Side-chain replacements in a nanobody against a Wolbachia tetratricopeptide repeat protein

An arginine stood out on the helical face of the target, a tetratricopeptide repeat protein from Wolbachia, placing a positive charge among leucines, asparagines and a phenylalanine. The binder modelled against this face was a nanobody. All structures and changes in binding were predicted by computation, and none was confirmed by measurement.

Target sequence: MITRKKKTLLERALPISEKHYGPDYFEVAAILTNLSSSYGTLGNHNKQKELLERTLTIKEKHYGPDHFEVARTLANLGNSYRALGTPQKAKELLERALPVLRTCLKSS

Starting nanobody: EVQLVESGGGLVQAGGSLRLFCAASGFTVSDYIMAWLRQAPGKRREWVALIFEFGMTVYADSVKDRFTISRDNAKNTVSLQMNSLKPEDTAIYFCARPQSPRGTLWGQGTQVTVSS

Predicted complex (target, then binder):
């Protein structure tokens, strides 16, 4: 199972990266993003949400609130809330993400 | 190494349909937000449709309910089904992988011309 193998590798990499960079540095956010995607594919949307909330905090500090990577994380987080049955929260997050995504596409 | 190649453009009568394809190489389309944009003569490039990693889709108001973005993960392609075409849909259509650590990846575009 490719997704389960990917999840296992990322779970082993995460504590190594956290120890090397610190738990709140940008390099950790890349692992968290990929791990959240694996959990979402496997149907564990609670874990996906938890990882994306942490990812969002890191990316907002690193990039600022108006960056493509923050908007991408907001949209993925919104998806996790929708899957968990909270569509109003999902809508709020997507509405925050869309202007940023449109700006990035326009400016190329 | 990484590349997007659009196809399926052409001349079509108003009210007709056309399907655009975007073949990706060097990366997996389901790992990224993928997009279609278009540029009409004398106009700025504008957003048309997005498909997120998790499969959610978002559309510009001007194409909502007429266009459908989708992807085929087995073929590693993104498609844009365009129905009820209007002359104002005439444009060069671009497939894109929006901004990432390495910047936005663009295809070369495919021309769609809708005659009245």
């Amino acid at each position: 199972m490719i997704t389960r193998k990917k999840k296992t590798l990322l779970e082993r990499a995460l504590p190594i990266s956290e120890k090397h960079y610190g738990p709140d540095y940008f390099e950790v956010a890349a692992i968290l993003t990929n791990l959240s995607s694996s959990y979402g594919t496997l149907g564990n949307h609670n874990k996906q949400k938890e990882l994306l909330e942490r990812t969002l905090t890191i990316k907002e500090k690193h990039y600022g609130p108006d960056h493509f990577e923050v908007a991408r994380t907001l949209a993925n987080l919104g998806n996790s809330y929708r899957a968990l049955g909270t569509p109003q929260k999902a809508k709020e997050l997507l509405e925050r993400a869309l202007p940023v995504l449109r700006t990035c596409l326009k400016s190329s | 190494e990484v590349q997007l190649v659009e196809s399926g453009g052409g001349l079509v009568q108003a009210g007709g349909s056309l399907r655009l394809f975007c073949a990706a190489s060097g990366f997996t389309v389901s790992d990224y937000i993928m997009a279609w944009l278009r540029q009409a003569p004398g106009k700025r490039r504008e957003w048309v449709a997005l498909i997120f990693e998790f499969g959610m889709t978002v559309y510009a108001d001007s194409v909502k309910d007429r266009f459908t973005i989708s992807r085929d993960n087995a073929k590693n392609t993104v498609s844009l089904q365009m129905n009820s075409l209007k002359p104002e849909d005439t444009a060069i259509y671009f497939c894109a992988r929006p901004q990432s650590p390495r910047g936005t990846l663009w295809g070369q575009g495919t021309q769609v011309t809708v005659s009245s």

Residues were numbered sequentially along each chain, without an antibody numbering scheme. The arginine, target R72, formed a salt bridge with binder E53 and also met binder D31 and I33. The binder's CDR2 loop laid F52, F54, M56 and V58 across the helices, while its L37, W47, L50 and P98 gathered around target L105. Each candidate was made from, and compared with, the best design so far, called the reference.

1. As for F54Q in CDR2 with S100P in CDR3, the binder ended up with better predicted binding. F54 had rested against target A75, N76 and N79. In a shifted pose, Q54 hydrogen-bonded to target S36 and Q48, and through its backbone to N76 and N79. S100 had only grazed target E69, whereas P100 lay against target F68 and C104. An amide plausibly suited the polar patch and a proline ring the nonpolar one, but their shares could not be separated. Both entered the reference.

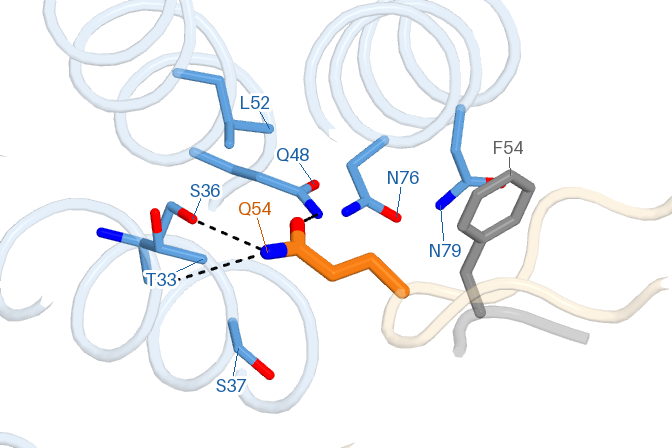
F54Q near target S36, Q48, N76 and N79, with the old side chain gray, the new one orange and target residues blue. These views use one predicted model apiece and draw its polar contacts as dashes; some don't hold up in repeat predictions, and the text doesn't count them.

2. Taken on its own, M56L in CDR2 appeared to disfavor binding in the model. Methionine had stretched across target G78, N79, R82 and L94, and leucine kept only N79 and L94. The shorter, branched side chain probably covered this surface less well, and a new hydrogen bond from binder T104 to the backbone of target C104 did not compensate. M56 stayed.

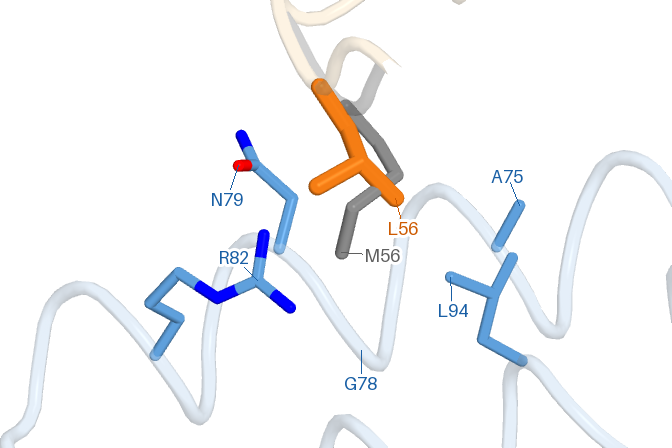
M56L beside target G78, N79, R82 and L94.

3. In the presence of F52I in CDR2 and P100F in CDR3, predicted binding appeared diminished. F52 had contacted target R72, A75 and L101, while I52 kept A75 and otherwise met the polar N76 and N79. F100 had the same partners as the proline. Elsewhere, binder Q54 lost its hydrogen bond to target S36. Isoleucine may have filled the aromatic ring's space poorly, though either replacement could have been responsible. Neither was kept.

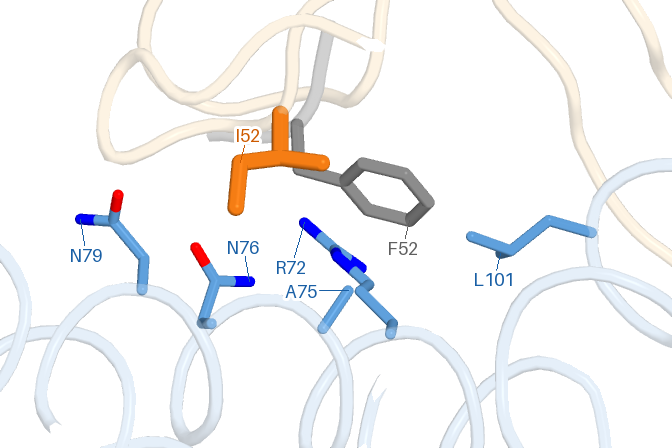
F52I among target R72, A75, N76, N79 and L101.

4. E53H and M56T were tried together in CDR2, and binding dropped sharply, according to the model. The candidate could not be placed reliably on the target, so its contacts were unknown. Histidine removed the negative charge that had paired with target R72, and threonine was probably too short for the surface that methionine had covered. The reference was unchanged.

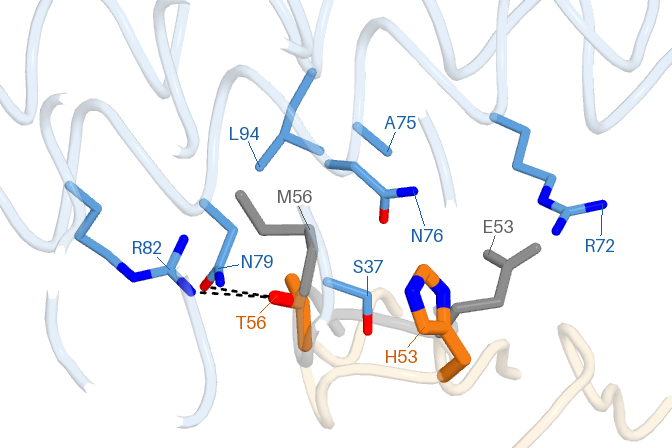
M56T and E53H with target R72, N76, N79, R82 and L94.

5. With Q54A in CDR2 and P98V in CDR3, the nanobody ended up binding worse in the prediction. A54 preserved the backbone hydrogen bonds to target N76 and N79 but had no amide to offer S36 and Q48, and binder M56 lost target R82. V98 sat against target L105, as proline had. The missing amide seemed the likelier cause, although the pairing left this open. Both replacements were discarded.

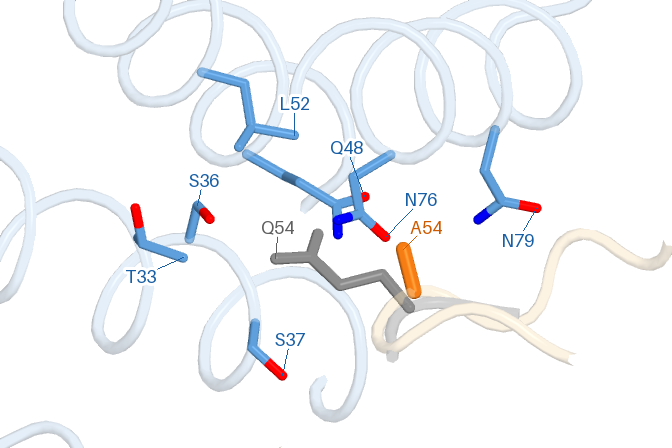
Q54A facing target S36, S37, Q48, N76 and N79.

6. Taken together, Q54G and M56L in CDR2 were predicted to disfavor binding. The pose shifted, and glycine merely brushed target S37, N76 and N79, without the glutamine's hydrogen bonds. L56 met target A75 and N79 but no longer G78, R82 or L94. Glycine may have loosened the loop, but M56L had already fared worse alone, so the cost of Q54G was uncertain. The reference stood.

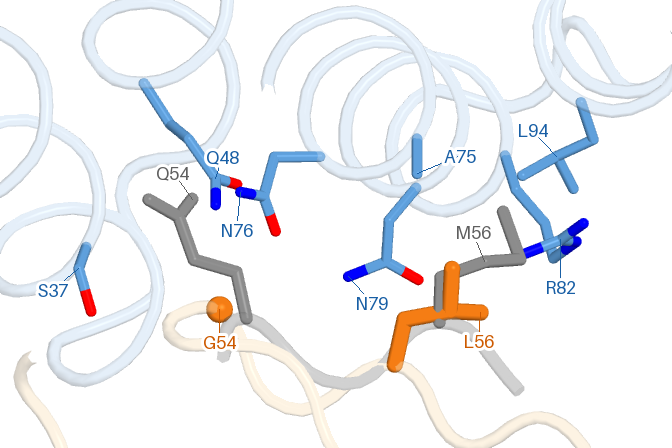
Q54G and M56L with target S37, Q48, A75, N76, N79, R82 and L94.

7. In the presence of T104Y in CDR3, computed binding appeared essentially unaffected. Threonine had scarcely reached target S108. Tyrosine leaned on target L105 and S107 and hydrogen-bonded to the backbone of L105, while binder P100 lost target C104. The gain and loss may have cancelled, or contacts near the end of the target chain may have been worth little. T104 was retained.

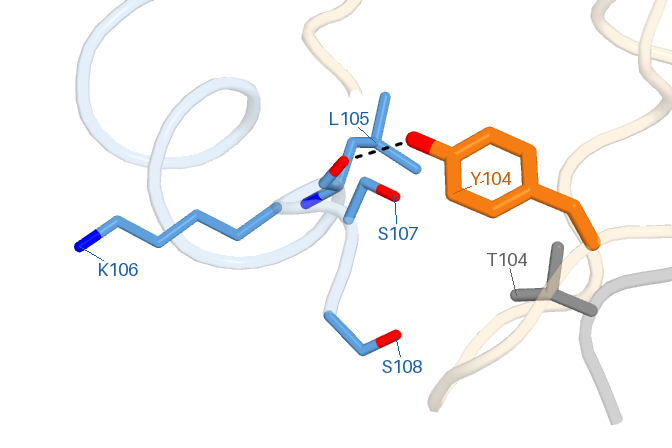
T104Y alongside target L105, K106, S107 and S108.

8. V58T was tried in CDR2, and modelled binding rose. Valine had touched target L94 and L98, whereas threonine touched only L94. Meanwhile binder F52 gained target L94, and binder framework residue W106 gained target S108. Threonine has nearly the shape of valine, with a hydroxyl in place of a methyl group, so the benefit may have come from a small resettling of the interface. Its own contacts did not explain the gain. This candidate became the reference.

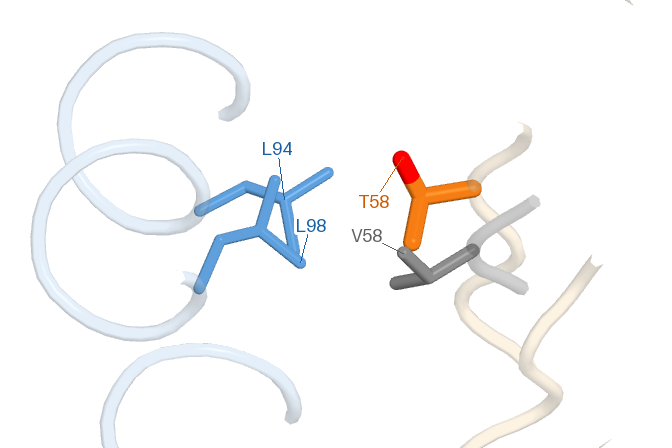
V58T next to target L94 and L98.

9. As for F52H in CDR2 with P100L in CDR3, the binder ended up with far worse predicted binding. No dependable arrangement of the complex emerged. In the reference, F52 had occupied a nonpolar patch formed by target A75, L94 and L101, which a polar histidine would probably suit less well. Leucine also removed the proline's backbone restraint beside target F68 and C104. Neither replacement was carried forward.

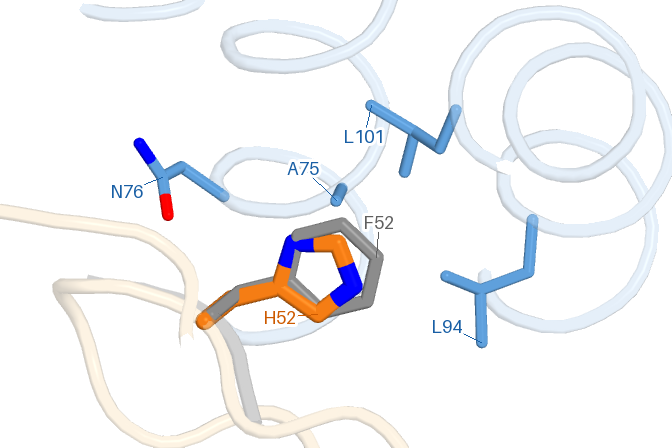
F52H among target A75, N76, L94 and L101.

10. Taken as a pair, I33W in CDR1 and P100I in CDR3 appeared to disfavor binding strongly in the model. I33 had lain against target F68 and R72. Tryptophan kept R72, left F68 and reached target L101 and L105. Binder L37 lost its contact with L105 as binder L50 gained one, and I100 kept the proline's partners. The bulky indole may have crowded the interface, or CDR3 may have needed the proline's rigidity. The pair was rejected.

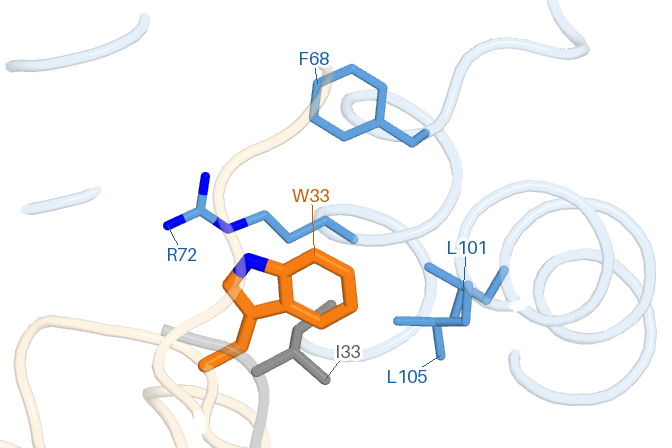
I33W with target F68, R72, L101 and L105.

11. In the presence of D31R in CDR1 and E53K in CDR2, predicted binding appeared greatly diminished. The backbone of D31 had hydrogen-bonded to target R72, and E53 had formed the salt bridge to R72 and a hydrogen bond to target N76. The candidate's position was too uncertain for new contacts to be assigned. Turning both acidic residues into basic ones beside an arginine plausibly replaced attraction with repulsion. The reference kept both acids.

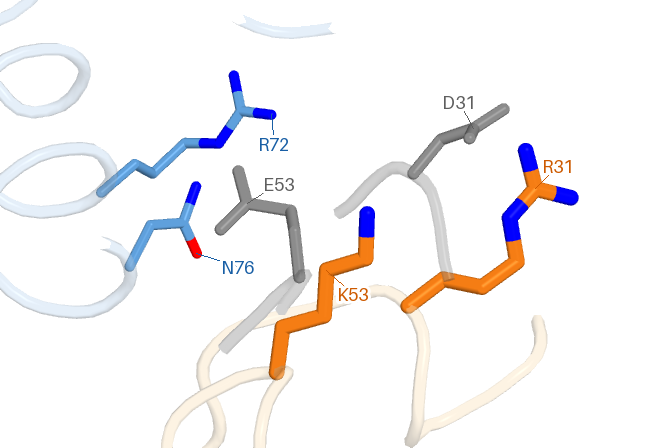
E53K and D31R near target R72 and N76.

12. E53L and T57I were tried in CDR2, and binding fell steeply, according to the model. Again no trustworthy complex was obtained. T57 had made only glancing contact with target L94, so suspicion fell mainly on leucine, which could reproduce neither the glutamate's salt bridge to target R72 nor its hydrogen bond to N76. An effect of T57I on the loop could not be excluded. Both were set aside.

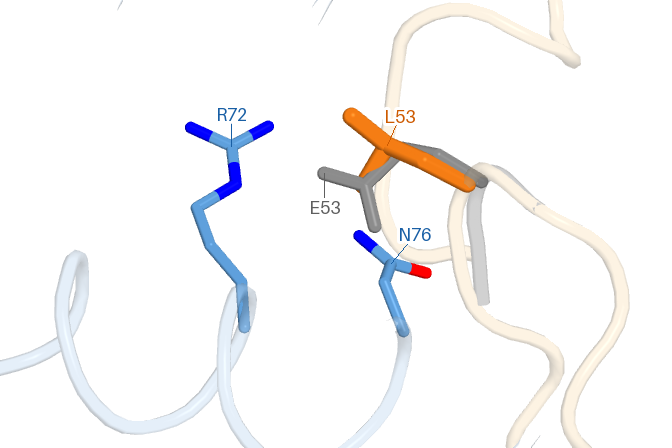
E53L laid onto the earlier design's pose, beside target R72 and N76.

13. With P98V and P101Q in CDR3, the nanobody ended up binding better in the prediction. V98 rested on target L105 just as proline had, and neither residue at binder position 101 held a steady target contact. Binder D31 lost its backbone hydrogen bond to target R72, and binder P100 lost target C104. The contacts therefore did not explain the gain, although removing these prolines may have relaxed the loop. P98V had also appeared in candidate 5 but never alone, so credit could not be assigned. Both replacements joined the reference.

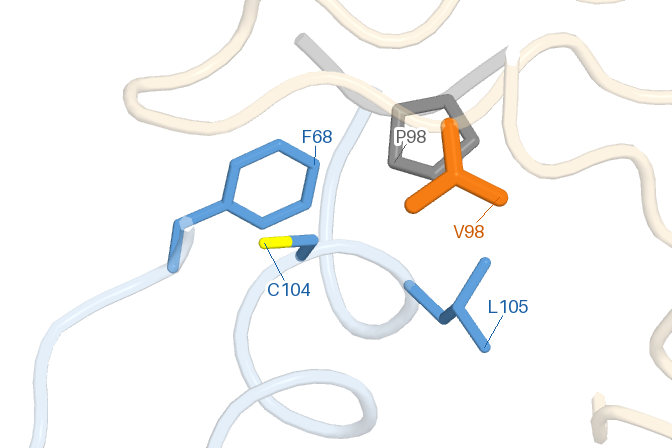
P98V near target F68, C104 and L105.

14. Taken on its own, T58Y in CDR2 was predicted to disfavor binding. Tyrosine kept target L94 and added L98, but binder L37 lost target L105. Binder T104 exchanged its hydrogen bond to the backbone of target C104 for one to S108, and binder P100 regained C104. The large ring may have nudged the binder out of its best fit. As with valine, reaching target L98 brought no net advantage. T58 stayed.

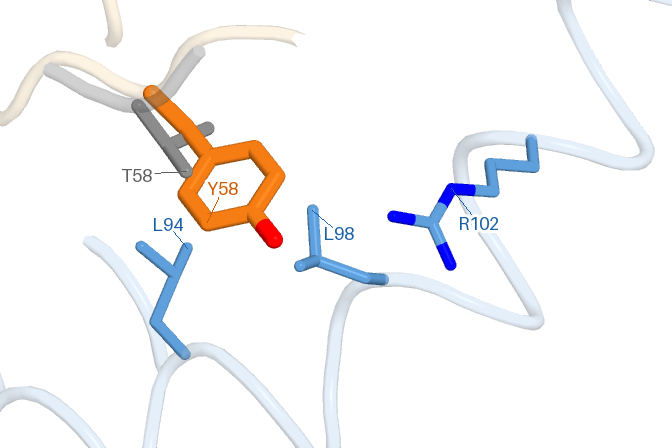
T58Y beside target L94, L98 and R102.

15. In the presence of F52I in CDR2 and P100L in CDR3, computed binding appeared greatly diminished. I52 kept target A75 and met N76 but gave up L94 and L101, while L100 contacted target F68 as proline had. Binder I33 lost F68, as it had in candidate 3. Poorer hydrophobic contact at position 52 was a reasonable explanation, but it remained entangled with the loss of P100. The reference was retained.

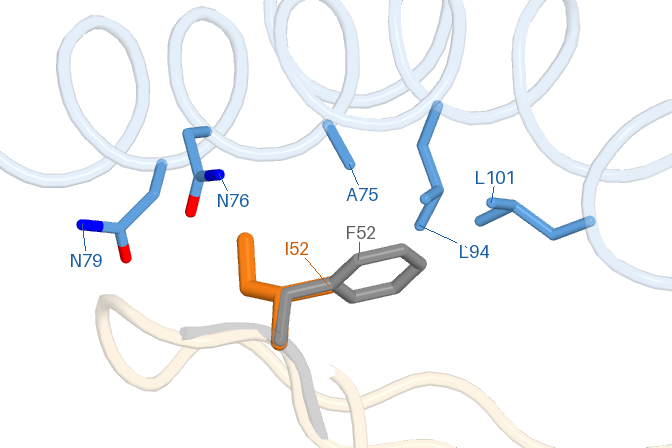
F52I among target A75, N76, N79, L94 and L101.

16. Q54N was tried in CDR2, and modelled binding dropped sharply. Asparagine carries the same amide as glutamine on a chain shorter by a methylene group. It hydrogen-bonded to target N76 and lay against N76 and N79, but the bonds to target S36 and Q48 were gone, as were the backbone bonds. Binder E53 also lost its hydrogen bond to N76, and binder I33 lost target R72. The amide apparently needed the glutamine's reach, and by falling short it may have disturbed its neighbors. Q54 was kept.

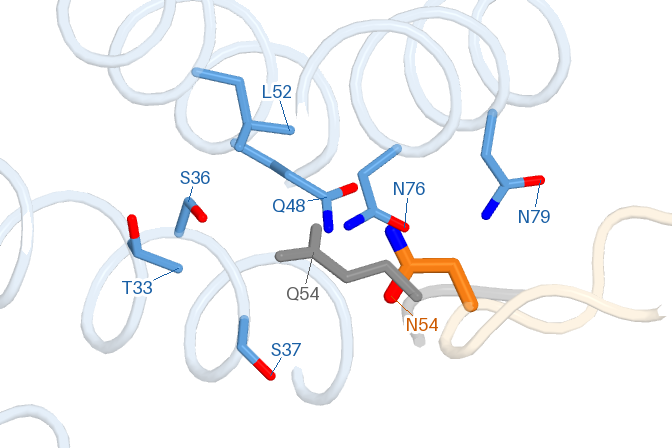
Q54N facing target S36, S37, Q48, N76 and N79.

17. As for A35S in CDR1, the binder was predicted to bind about as well as before. Alanine and serine each only skimmed target L105, and the added hydroxyl apparently neither found a partner nor got in the way. The reference kept A35.

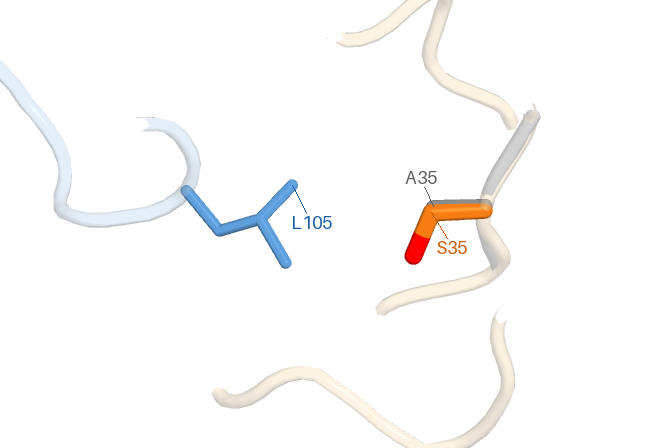
A35S near target L105.

The best design overall was candidate 13, which carried F54Q, V58T, P98V, S100P and P101Q. Its predicted binding was far better than that of the starting nanobody, and its interface was modelled with confidence.

Final nanobody: EVQLVESGGGLVQAGGSLRLFCAASGFTVSDYIMAWLRQAPGKRREWVALIFEQGMTTYADSVKDRFTISRDNAKNTVSLQMNSLKPEDTAIYFCARVQPQRGTLWGQGTQVTVSS

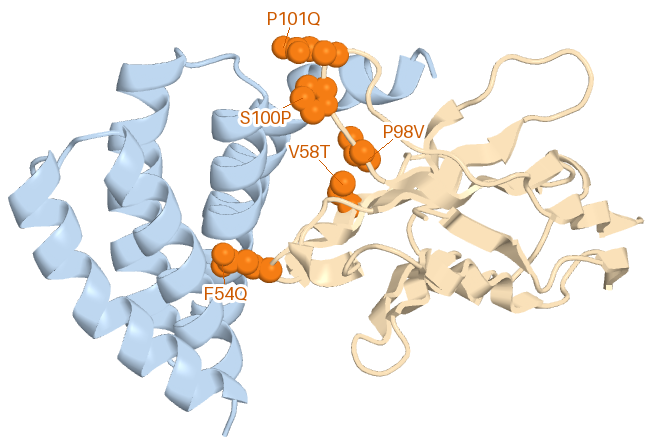
The whole final complex, with the target pale blue, the binder pale orange and the side chains that differ from the start as orange spheres.

The predictions favored a binder whose CDR2 matched both the polar and the nonpolar parts of the site. Single replacements gave the clearest evidence: glutamine at 54, long enough to reach target S36 and Q48; flexible methionine at 56, against target N79 and R82; and small, polar threonine at 58, beside target L94. Paired replacements suggested, less directly, an acid at 53 for target R72, an aromatic ring at 52 for target A75, L94 and L101, and isoleucine at 33 and proline at 100 against target F68. The binder's hydrophobic L37, W47 and V98 surrounded target L105, with V98 favored in combination with binder Q101.

The predictions argued against shortening binder residues 54 or 56 and against a bulky ring at 58. Every candidate that gave up E53, replaced F52 together with P100, or enlarged I33 while replacing P100 also fared worse. Added contact with the end of the target chain did not by itself improve predicted binding, so the better guide was the length, shape and polarity of each side chain facing the helices.